Researcher: The surface this nanobody covers on the ribonuclease P protein component is a strand and a neighbouring helix, with many positively charged side chains around them.

The target sequence is: MSWVKGTSLWIRHGRERQGTVIVVRRKLGNAVNRNRLKRRLRSLCLKNKKDIPKSLVIFCQLTATQTAFSELEQELKALLSKLAL

The starting nanobody is: EVQLVESGGGVVQPGRSLRLSCAASGFTSNFGASHWVRQAPGKGLEWIGNINKGGTTDYNPSLKSLVTISRDDSTNTLYLQMNSLRAEDTAIYYCARDEIYEGFYEVEYWGKGTLVTVSS

Backbone model:
């Protein structure tokens, strides 16, 4: 199992059913901050769906709730490009 | 209040079997599947498998022959049976539950984990 790691996000090909798994542990913040992060990641995945593999896991680091949306987008795009190699 | 508590970890010898438990409480009926996930020292999370509300199981193909997930609905307890344990199975083992939202699987509820050490 091989993670492609960024500051706020680690991603890998999934082993579960097809689809995207977004992992946001409770220690990342309160419910408001966690829900905002999930919503942002869902939006980014839909926006970039051509680059999303059939099975993807996104594991959020503690910094993810504090990362600006544009920085999350740039990180996700870079990680997806590396994952495709 | 939602709670997941794993138990049954410990030190075991290679080749032995171990059954882990996860007691669940405080959940509503809108959850999806229940999962076992592990994290070896210095590694990322590895999905082991799940069991959905209907009782259908699905497993990580690399682990399928070594593990069995079951549950007891009367005690709201999830089980992981692990056989033929190896040193690489040393990890913290977590149970978790997902929700399906807008076509995504979102894993938010986690236990604190139970440590399994496979050592001779």
């Amino acid at each position: 199992m091989s993670w492609v790691k960024g500051t706020s996000l680690w991603i890998r090909h999934g082993r579960e059913r097809q689809g995207t798994v977004i992992v946001v542990r409770r220690k990342l913040g309160n419910a408001v901050n966690r829900n905002r992060l999930k919503r942002r990641l869902r939006s980014l995945c839909l926006k970039n769906k051509k680059d999303i593999p059939k099975s993807l896991v996104i594991f959020c680091q503690l910094t993810a709730t504090q990362t600006a949306f544009s920085e999350l987008e740039q990180e996700l795009k870079a990680l997806l490009s590396k994952l495709a190699l | 209040e939602v709670q997941l508590v794993e138990s049954g970890g410990g030190v075991v010898q290679p080749g032995r079997s171990l059954r882990l438990s996860c007691a669940a409480s405080g959940f509503t009926s809108n959850f999806g599947a229940s999962h076992w996930v592990r994290q070896a020292p210095g590694k990322g999370l590895e999905w082991i498998g799940n069991i959905n509300k209907g009782g259908t199981t699905d497993y990580n193909p690399s682990l399928k022959s070594l593990v069995t997930i079951s549950r007891d609905d009367s005690t709201n307890t999830l089980y992981l049976q692990m056989n033929s344990l190896r040193a690489e199975d040393t990890a913290i083992y977590y149970c978790a539950r997902d929700e399906i939202y807008e076509g995504f699987y979102e894993v938010e509820y986690w236990g604190k984990g139970t440590l399994v050490t496979v050592s001779s």

Modeller: The structures and binding effects here are predictions, not measurements. Numbering runs sequentially along each chain, with no antibody scheme. The binder's CDR3 loop pairs its backbone with the target strand from Thr20 to Val24, and its glutamates reach Arg34, Lys38 and Arg42 on the target helix. Each candidate is compared with the baseline, the best design so far.

Researcher: Is Y101N with F104Q predicted to be beneficial, detrimental or neutral?

Modeller: About neutral, so the baseline stays. Binder Tyr101 rests against target Arg42, while Phe104 nestles among target Thr20, Ile22, Arg42, Cys45 and Leu46. The candidate docks differently: Asn101 has no stable partner, and Gln104 pairs its backbone with target Arg26. The tie therefore says little about either side chain in the original pose.

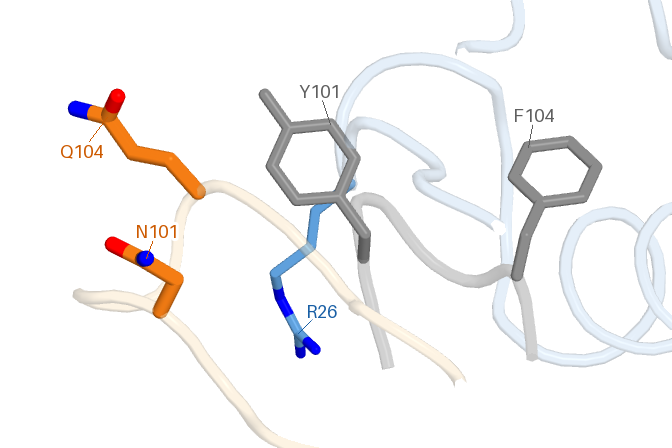
F104Q and Y101N near target Arg26, with the old binder laid onto the new pose, old side chains gray, new ones orange and target residues blue. In every panel, a dashed line is a polar contact in that particular model; the discussion ignores those that don't recur across predictions.

Researcher: Is Y105W expected to bind the target worse?

Modeller: Yes, worse. Binder Tyr105 makes backbone hydrogen bonds with target Thr20 and Ile22 and lies against Val21. The tryptophan candidate has no reliable pose, so a poor fit of the larger ring is only a guess.

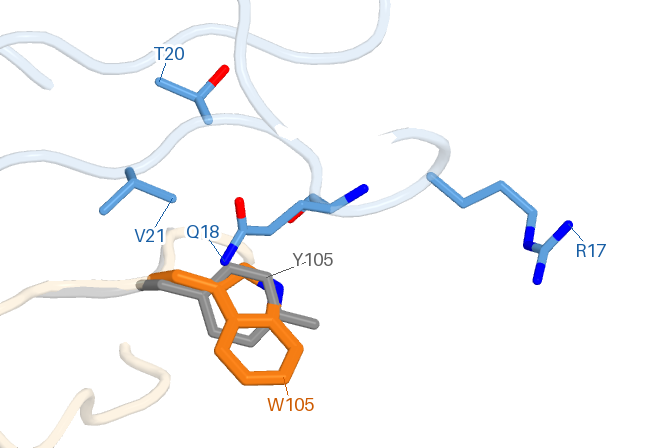
Y105W beside target Arg17, Gln18, Thr20 and Val21.

Researcher: Does E108I make this a better binder in the predictions?

Modeller: No, a worse one. Binder Glu108 forms salt bridges with target Arg34 and Lys38. The candidate cannot be placed with confidence, but isoleucine has no charge to offer them, which plausibly accounts for the loss.

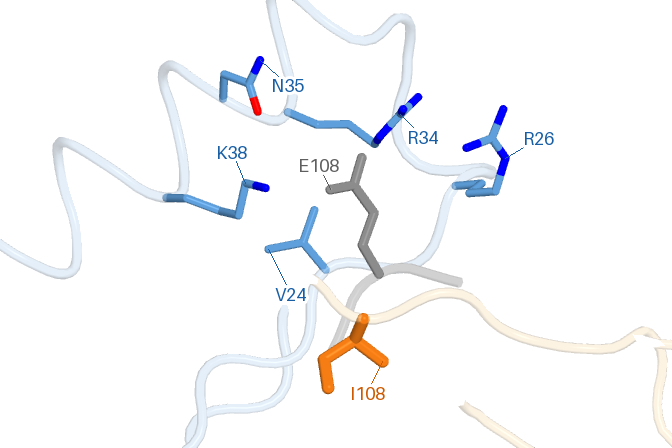
E108I laid onto the earlier pose, near target Arg26, Arg34 and Lys38.

Researcher: Does Y101V retain less predicted affinity than the baseline?

Modeller: No, it holds more, and becomes the baseline. Where tyrosine leans on target Arg42, valine only grazes it. Meanwhile binder Glu102 settles against that arginine, and binder Tyr105 against target Arg17. The smaller residue may let its neighbours seat better.

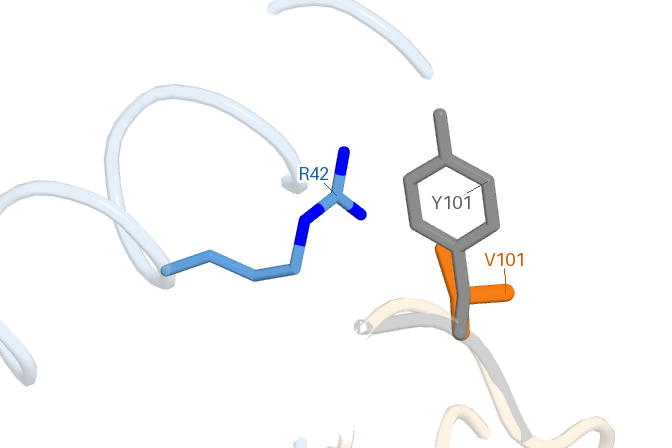
Y101V beside target Arg42.

Researcher: Any computed binding penalty from D58Y with E108V?

Modeller: Yes, a large one. In the baseline, Asp58 in CDR2 just brushes target Glu16, and binder Glu108 pairs with target Arg34 and Lys38. The candidate has no trustworthy pose. Losing the charge at 108 is a likely contributor, given E108I, but the two mutations cannot be separated.

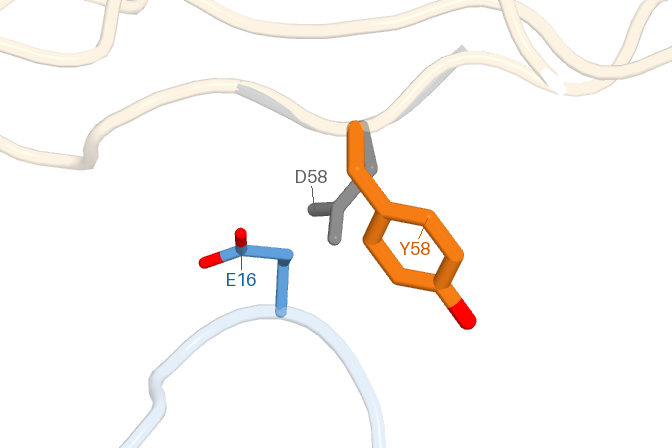
D58Y laid onto the earlier pose, near target Glu16.

Researcher: Would ordering D98E be expected to give me a better binder than I have now?

Modeller: Yes, a far better one by prediction, and it is carried forward. Both aspartate and glutamate at this CDR3 position form a salt bridge with target Arg17. The new contacts are elsewhere: binder Trp47 meets target Met1, and binder Tyr109 meets target Arg26. The extra methylene may let the binder settle while keeping the bridge, though that hardly explains so large a gain.

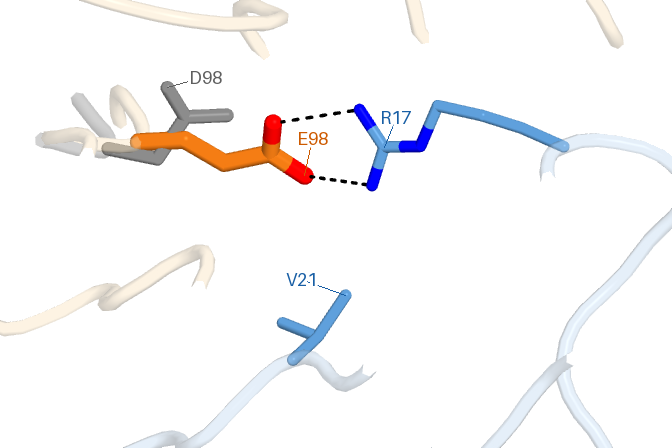
D98E beside target Arg17 and Val21.

Researcher: Which label fits the prediction for V107Y with Y109Q: beneficial, detrimental or neutral?

Modeller: Strongly detrimental. Binder position 107 keeps its backbone bonds to target Ile22 and Val24, but the tyrosine lies on target Val21 where valine lies on Val23. Gln109 gives up the contact with target Arg26. Binder Trp47 also loses target Met1, and binder Asp58 loses its packing and salt bridge with target Arg15. Either mutation could be responsible.

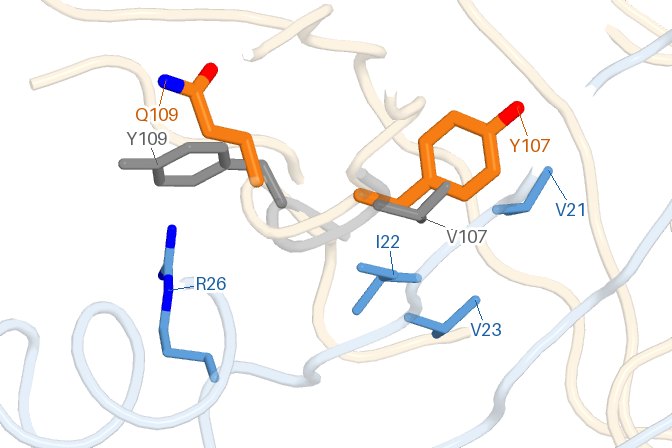
V107Y and Y109Q with target Val21, Ile22, Val23 and Arg26.

Researcher: Is E102W going to bind worse, as modelled?

Modeller: Yes, far worse. Binder Glu102 both lies against target Arg42 and pairs with its charge, whereas tryptophan scarcely reaches it. An aromatic ring can stack on arginine, but here it appears to be no substitute for a carboxylate.

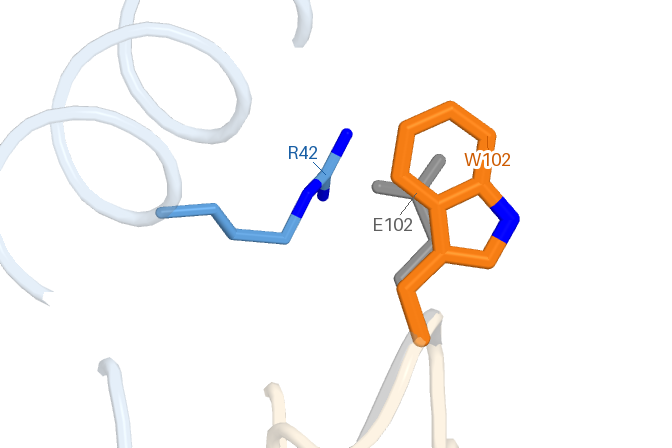
E102W beside target Arg42.

Researcher: Does Y105R improve predicted binding?

Modeller: No, it's much the same, so Tyr105 stays. Arginine keeps the backbone bonds to target Thr20 and Ile22 and the contact with Val21, but not tyrosine's packing on Arg17 and Thr20. Binder Glu98 loses its bridge to target Arg17, and binder Tyr109 leaves target Arg26. In return, binder Val101 meets target Arg42, and framework Trp110 hydrogen-bonds to the backbone of target Val24. These shifts may cancel out.

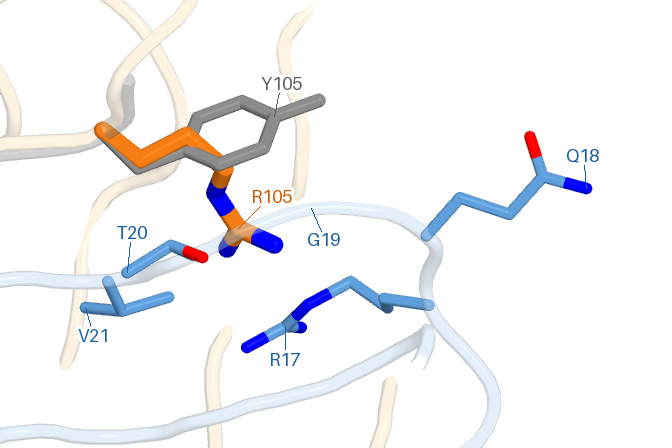
Y105R beside the target stretch from Arg17 to Val21.

Researcher: Does Y105W with Y109W retain less computed affinity than the baseline?

Modeller: Yes, much less. Binder Trp105 keeps the backbone pairing and touches target Arg17 and Val21, but no longer packs against Thr20. Trp109 only skims target Arg26, where tyrosine sits snugly, and binder Trp47 loses target Met1. Y105W is unfavourable alone in the starting design, but its share here is unknown.

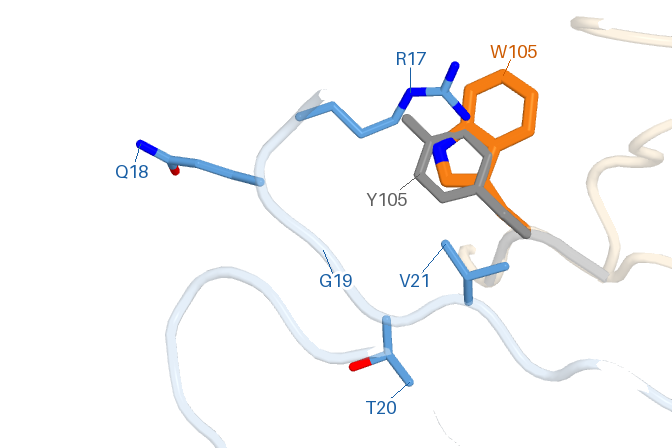
Y105W beside the target stretch from Arg17 to Val21.

Researcher: Any predicted penalty from F104I?

Modeller: Yes, a heavy one. Binder Phe104 spans the target's strand and helix, from Thr20 and Ile22 across to Arg42, Cys45 and Leu46. No dependable pose emerges with isoleucine. A shorter, branched side chain probably cannot cover that patch as the flat ring does, hydrophobic though it is.

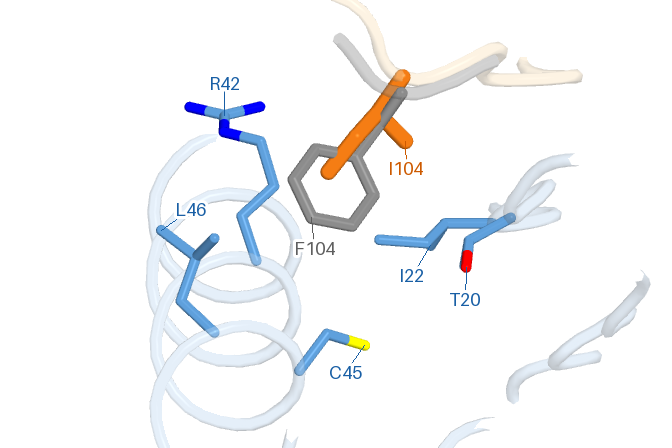
F104I among target Thr20, Ile22, Arg42, Cys45 and Leu46.

Researcher: Would ordering Y105L give me a better binder?

Modeller: No, the prediction is a far worse one. Leucine preserves the backbone bonds and the contact with target Val21, but drops the packing against target Arg17 and Thr20, and binder Trp47 loses target Met1. Arginine sheds that same packing at 105 without a penalty, so the contacts do not fully explain this.

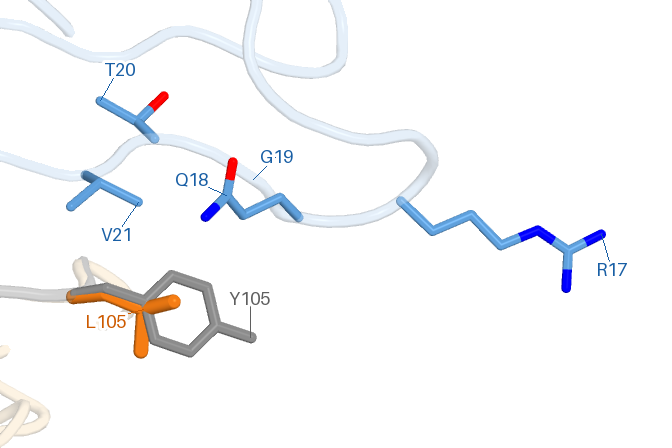
Y105L beside the target stretch from Arg17 to Val21.

Researcher: Choose a label for the modelled effect of E106Y: beneficial, detrimental or neutral.

Modeller: Detrimental. Binder Glu106 forms salt bridges with target Lys38 and Arg42, a helical turn apart. Tyrosine still lies against Lys38 and adds target Ile22, but that packing apparently does not repay the lost charge pairing.

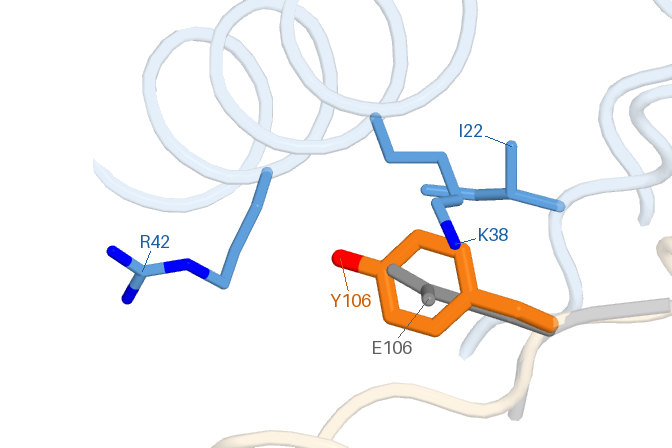
E106Y with target Ile22, Lys38 and Arg42.

Researcher: Is the candidate with A33Y and E108D expected to bind worse?

Modeller: No, better, and both mutations join the baseline. In CDR1, Ala33 hardly reaches target Arg17, while tyrosine lies against it. Binder Asp108 keeps glutamate's salt bridges to target Arg34 and Lys38, and adds a salt bridge and a backbone hydrogen bond with target Arg26. Binder Glu106 gains packing on target Arg42 and binder Trp110 bonds to the backbone of target Val24, although binder Phe104 loses target Ile22. Both mutations add contacts, so neither gets sole credit.

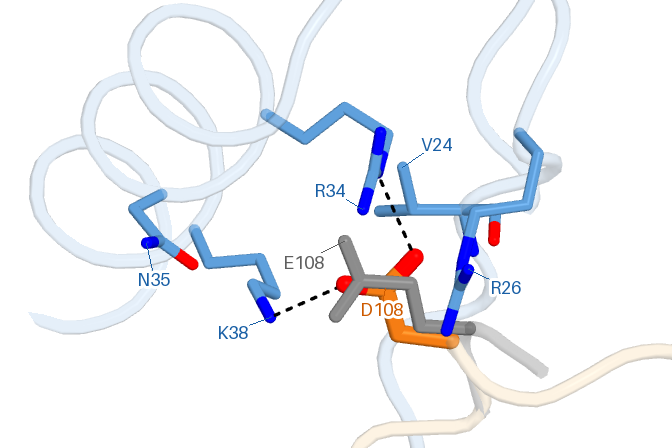
E108D among target Val24, Arg26, Arg34, Asn35 and Lys38.

Researcher: Does F104Q alone make this baseline a better binder?

Modeller: No, a far worse one in the predictions. The ring's contacts with target Thr20, Arg42, Cys45 and Leu46 give way to a different pose, with binder Gln104 pairing its backbone with target Arg26. A similar switch is neutral alongside Y101N, perhaps because the starting design has less to lose, or because that second mutation matters.

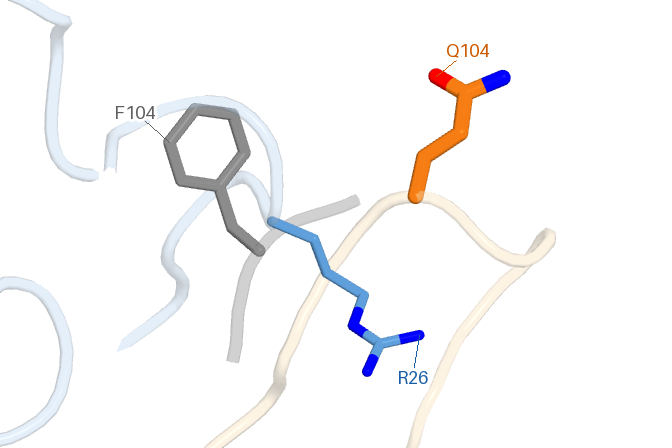
F104Q near target Arg26, with the old binder laid onto the new pose.

Researcher: Does F104E retain less modelled affinity than the baseline?

Modeller: Yes, far less. Again the pose changes, and a backbone bond to target Arg26 replaces the ring's packing. Even on this basic surface, an acid seems ill suited to the patch around target Cys45 and Leu46.

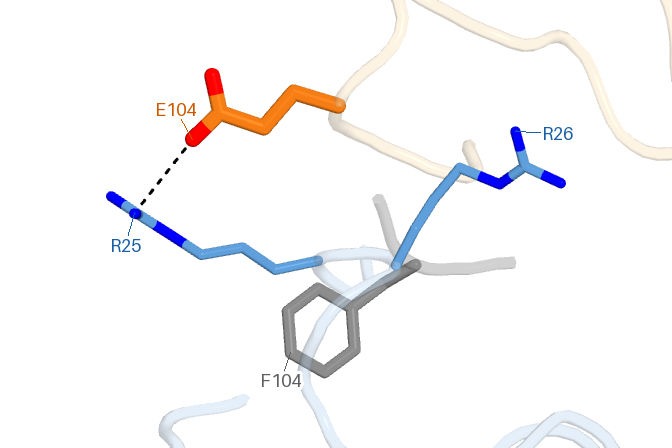
F104E near target Arg25 and Arg26, with the old binder laid onto the new pose.

Researcher: Any expected penalty from the reversal, E98D?

Modeller: None to speak of, and no bonus either, so Glu98 stays. Aspartate loses the salt bridge to target Arg17, and binder Tyr33 and Tyr105 also part from that arginine. Binder Tyr59 loses a backbone hydrogen bond to target Arg15, while binder Phe104 regains target Ile22. The contacts do not explain the tie, but the value of Glu98 appears to depend on the surrounding sequence.

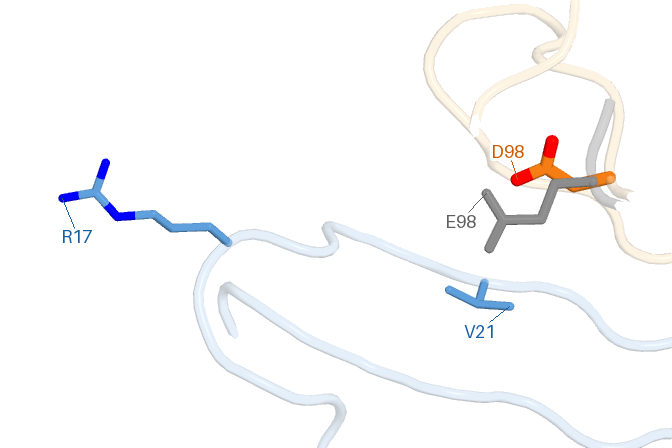
E98D beside target Arg17 and Val21.

Researcher: Would ordering Y33N with D108P get me a better binder?

Modeller: No, a far worse one is predicted, with no convincing pose. Asparagine removes the ring that covers target Arg17. Proline removes the acid serving target Arg26, Arg34 and Lys38, and constrains the backbone next to the paired strand. Any of these could contribute.

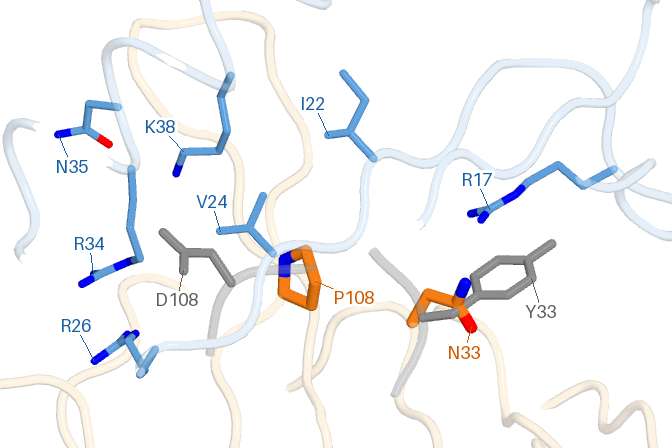
D108P and Y33N laid onto the earlier pose, near target Arg17, Arg26, Arg34 and Lys38.

Researcher: Is E102D computed to be beneficial, detrimental or neutral?

Modeller: Roughly neutral, and Glu102 stays. Aspartate gives up the packing against target Arg42 but keeps the salt bridge. Taken with E102W, this suggests that charge matters more than length here.

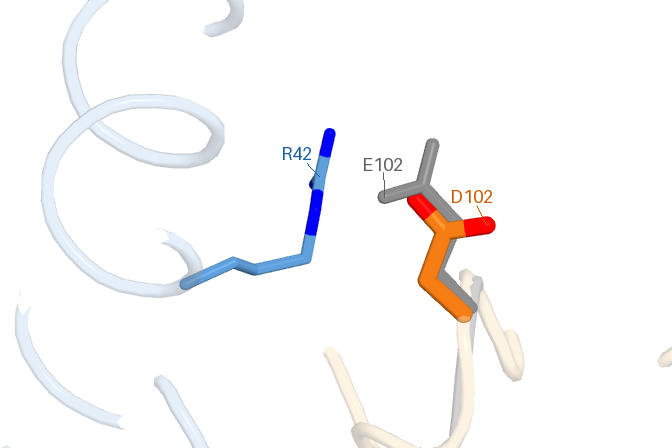
E102D beside target Arg42.

Researcher: Which design is best overall?

Modeller: The one carrying A33Y, D98E, Y101V and E108D. It is predicted to bind far better than the start, and its interface is modelled with confidence.

Its sequence is: EVQLVESGGGVVQPGRSLRLSCAASGFTSNFGYSHWVRQAPGKGLEWIGNINKGGTTDYNPSLKSLVTISRDDSTNTLYLQMNSLRAEDTAIYYCAREEIVEGFYEVDYWGKGTLVTVSS

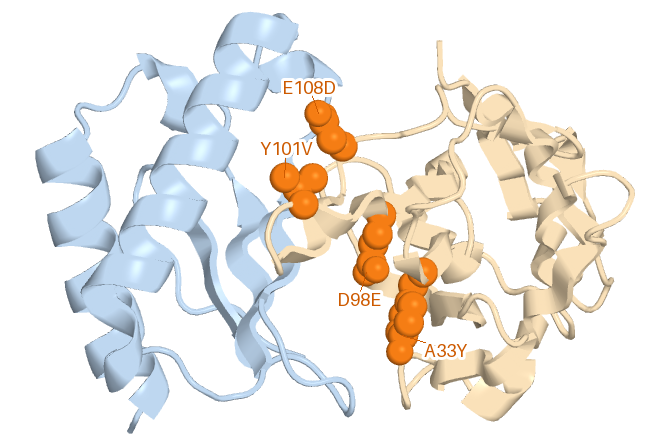
The whole final complex, with the target pale blue, the binder pale orange and the side chains that differ from the start as orange spheres.

Researcher: What does this target want from a binder?

Modeller: The predictions favour a CDR3 that pairs with the target strand through the backbone of positions 105 and 107 and presents acids to the basic residues nearby. That means glutamate or aspartate at 102 for target Arg42, glutamate at 106 for Lys38 and Arg42, and an acid at 108 for Arg34 and Lys38, with aspartate also reaching Arg26. Between strand and helix, they favour binder Phe104.

They also prefer valine to tyrosine at binder position 101, and tyrosine or arginine to leucine or tryptophan at 105. Binder Glu98 and Tyr33 attend to target Arg17, though the first helps only in some contexts and the second is supported only together with Asp108. Binder Val107 and Tyr109 are best kept, and the binder's Leu45, Trp47, Asp58, Tyr59 and Trp110 complete the footprint.

For predicted affinity, avoid trading the acids at 102, 106 and 108 for uncharged residues or removing the ring at 104. Do not rely on backbone pairing alone, either, since several candidates keep it and still fare far worse.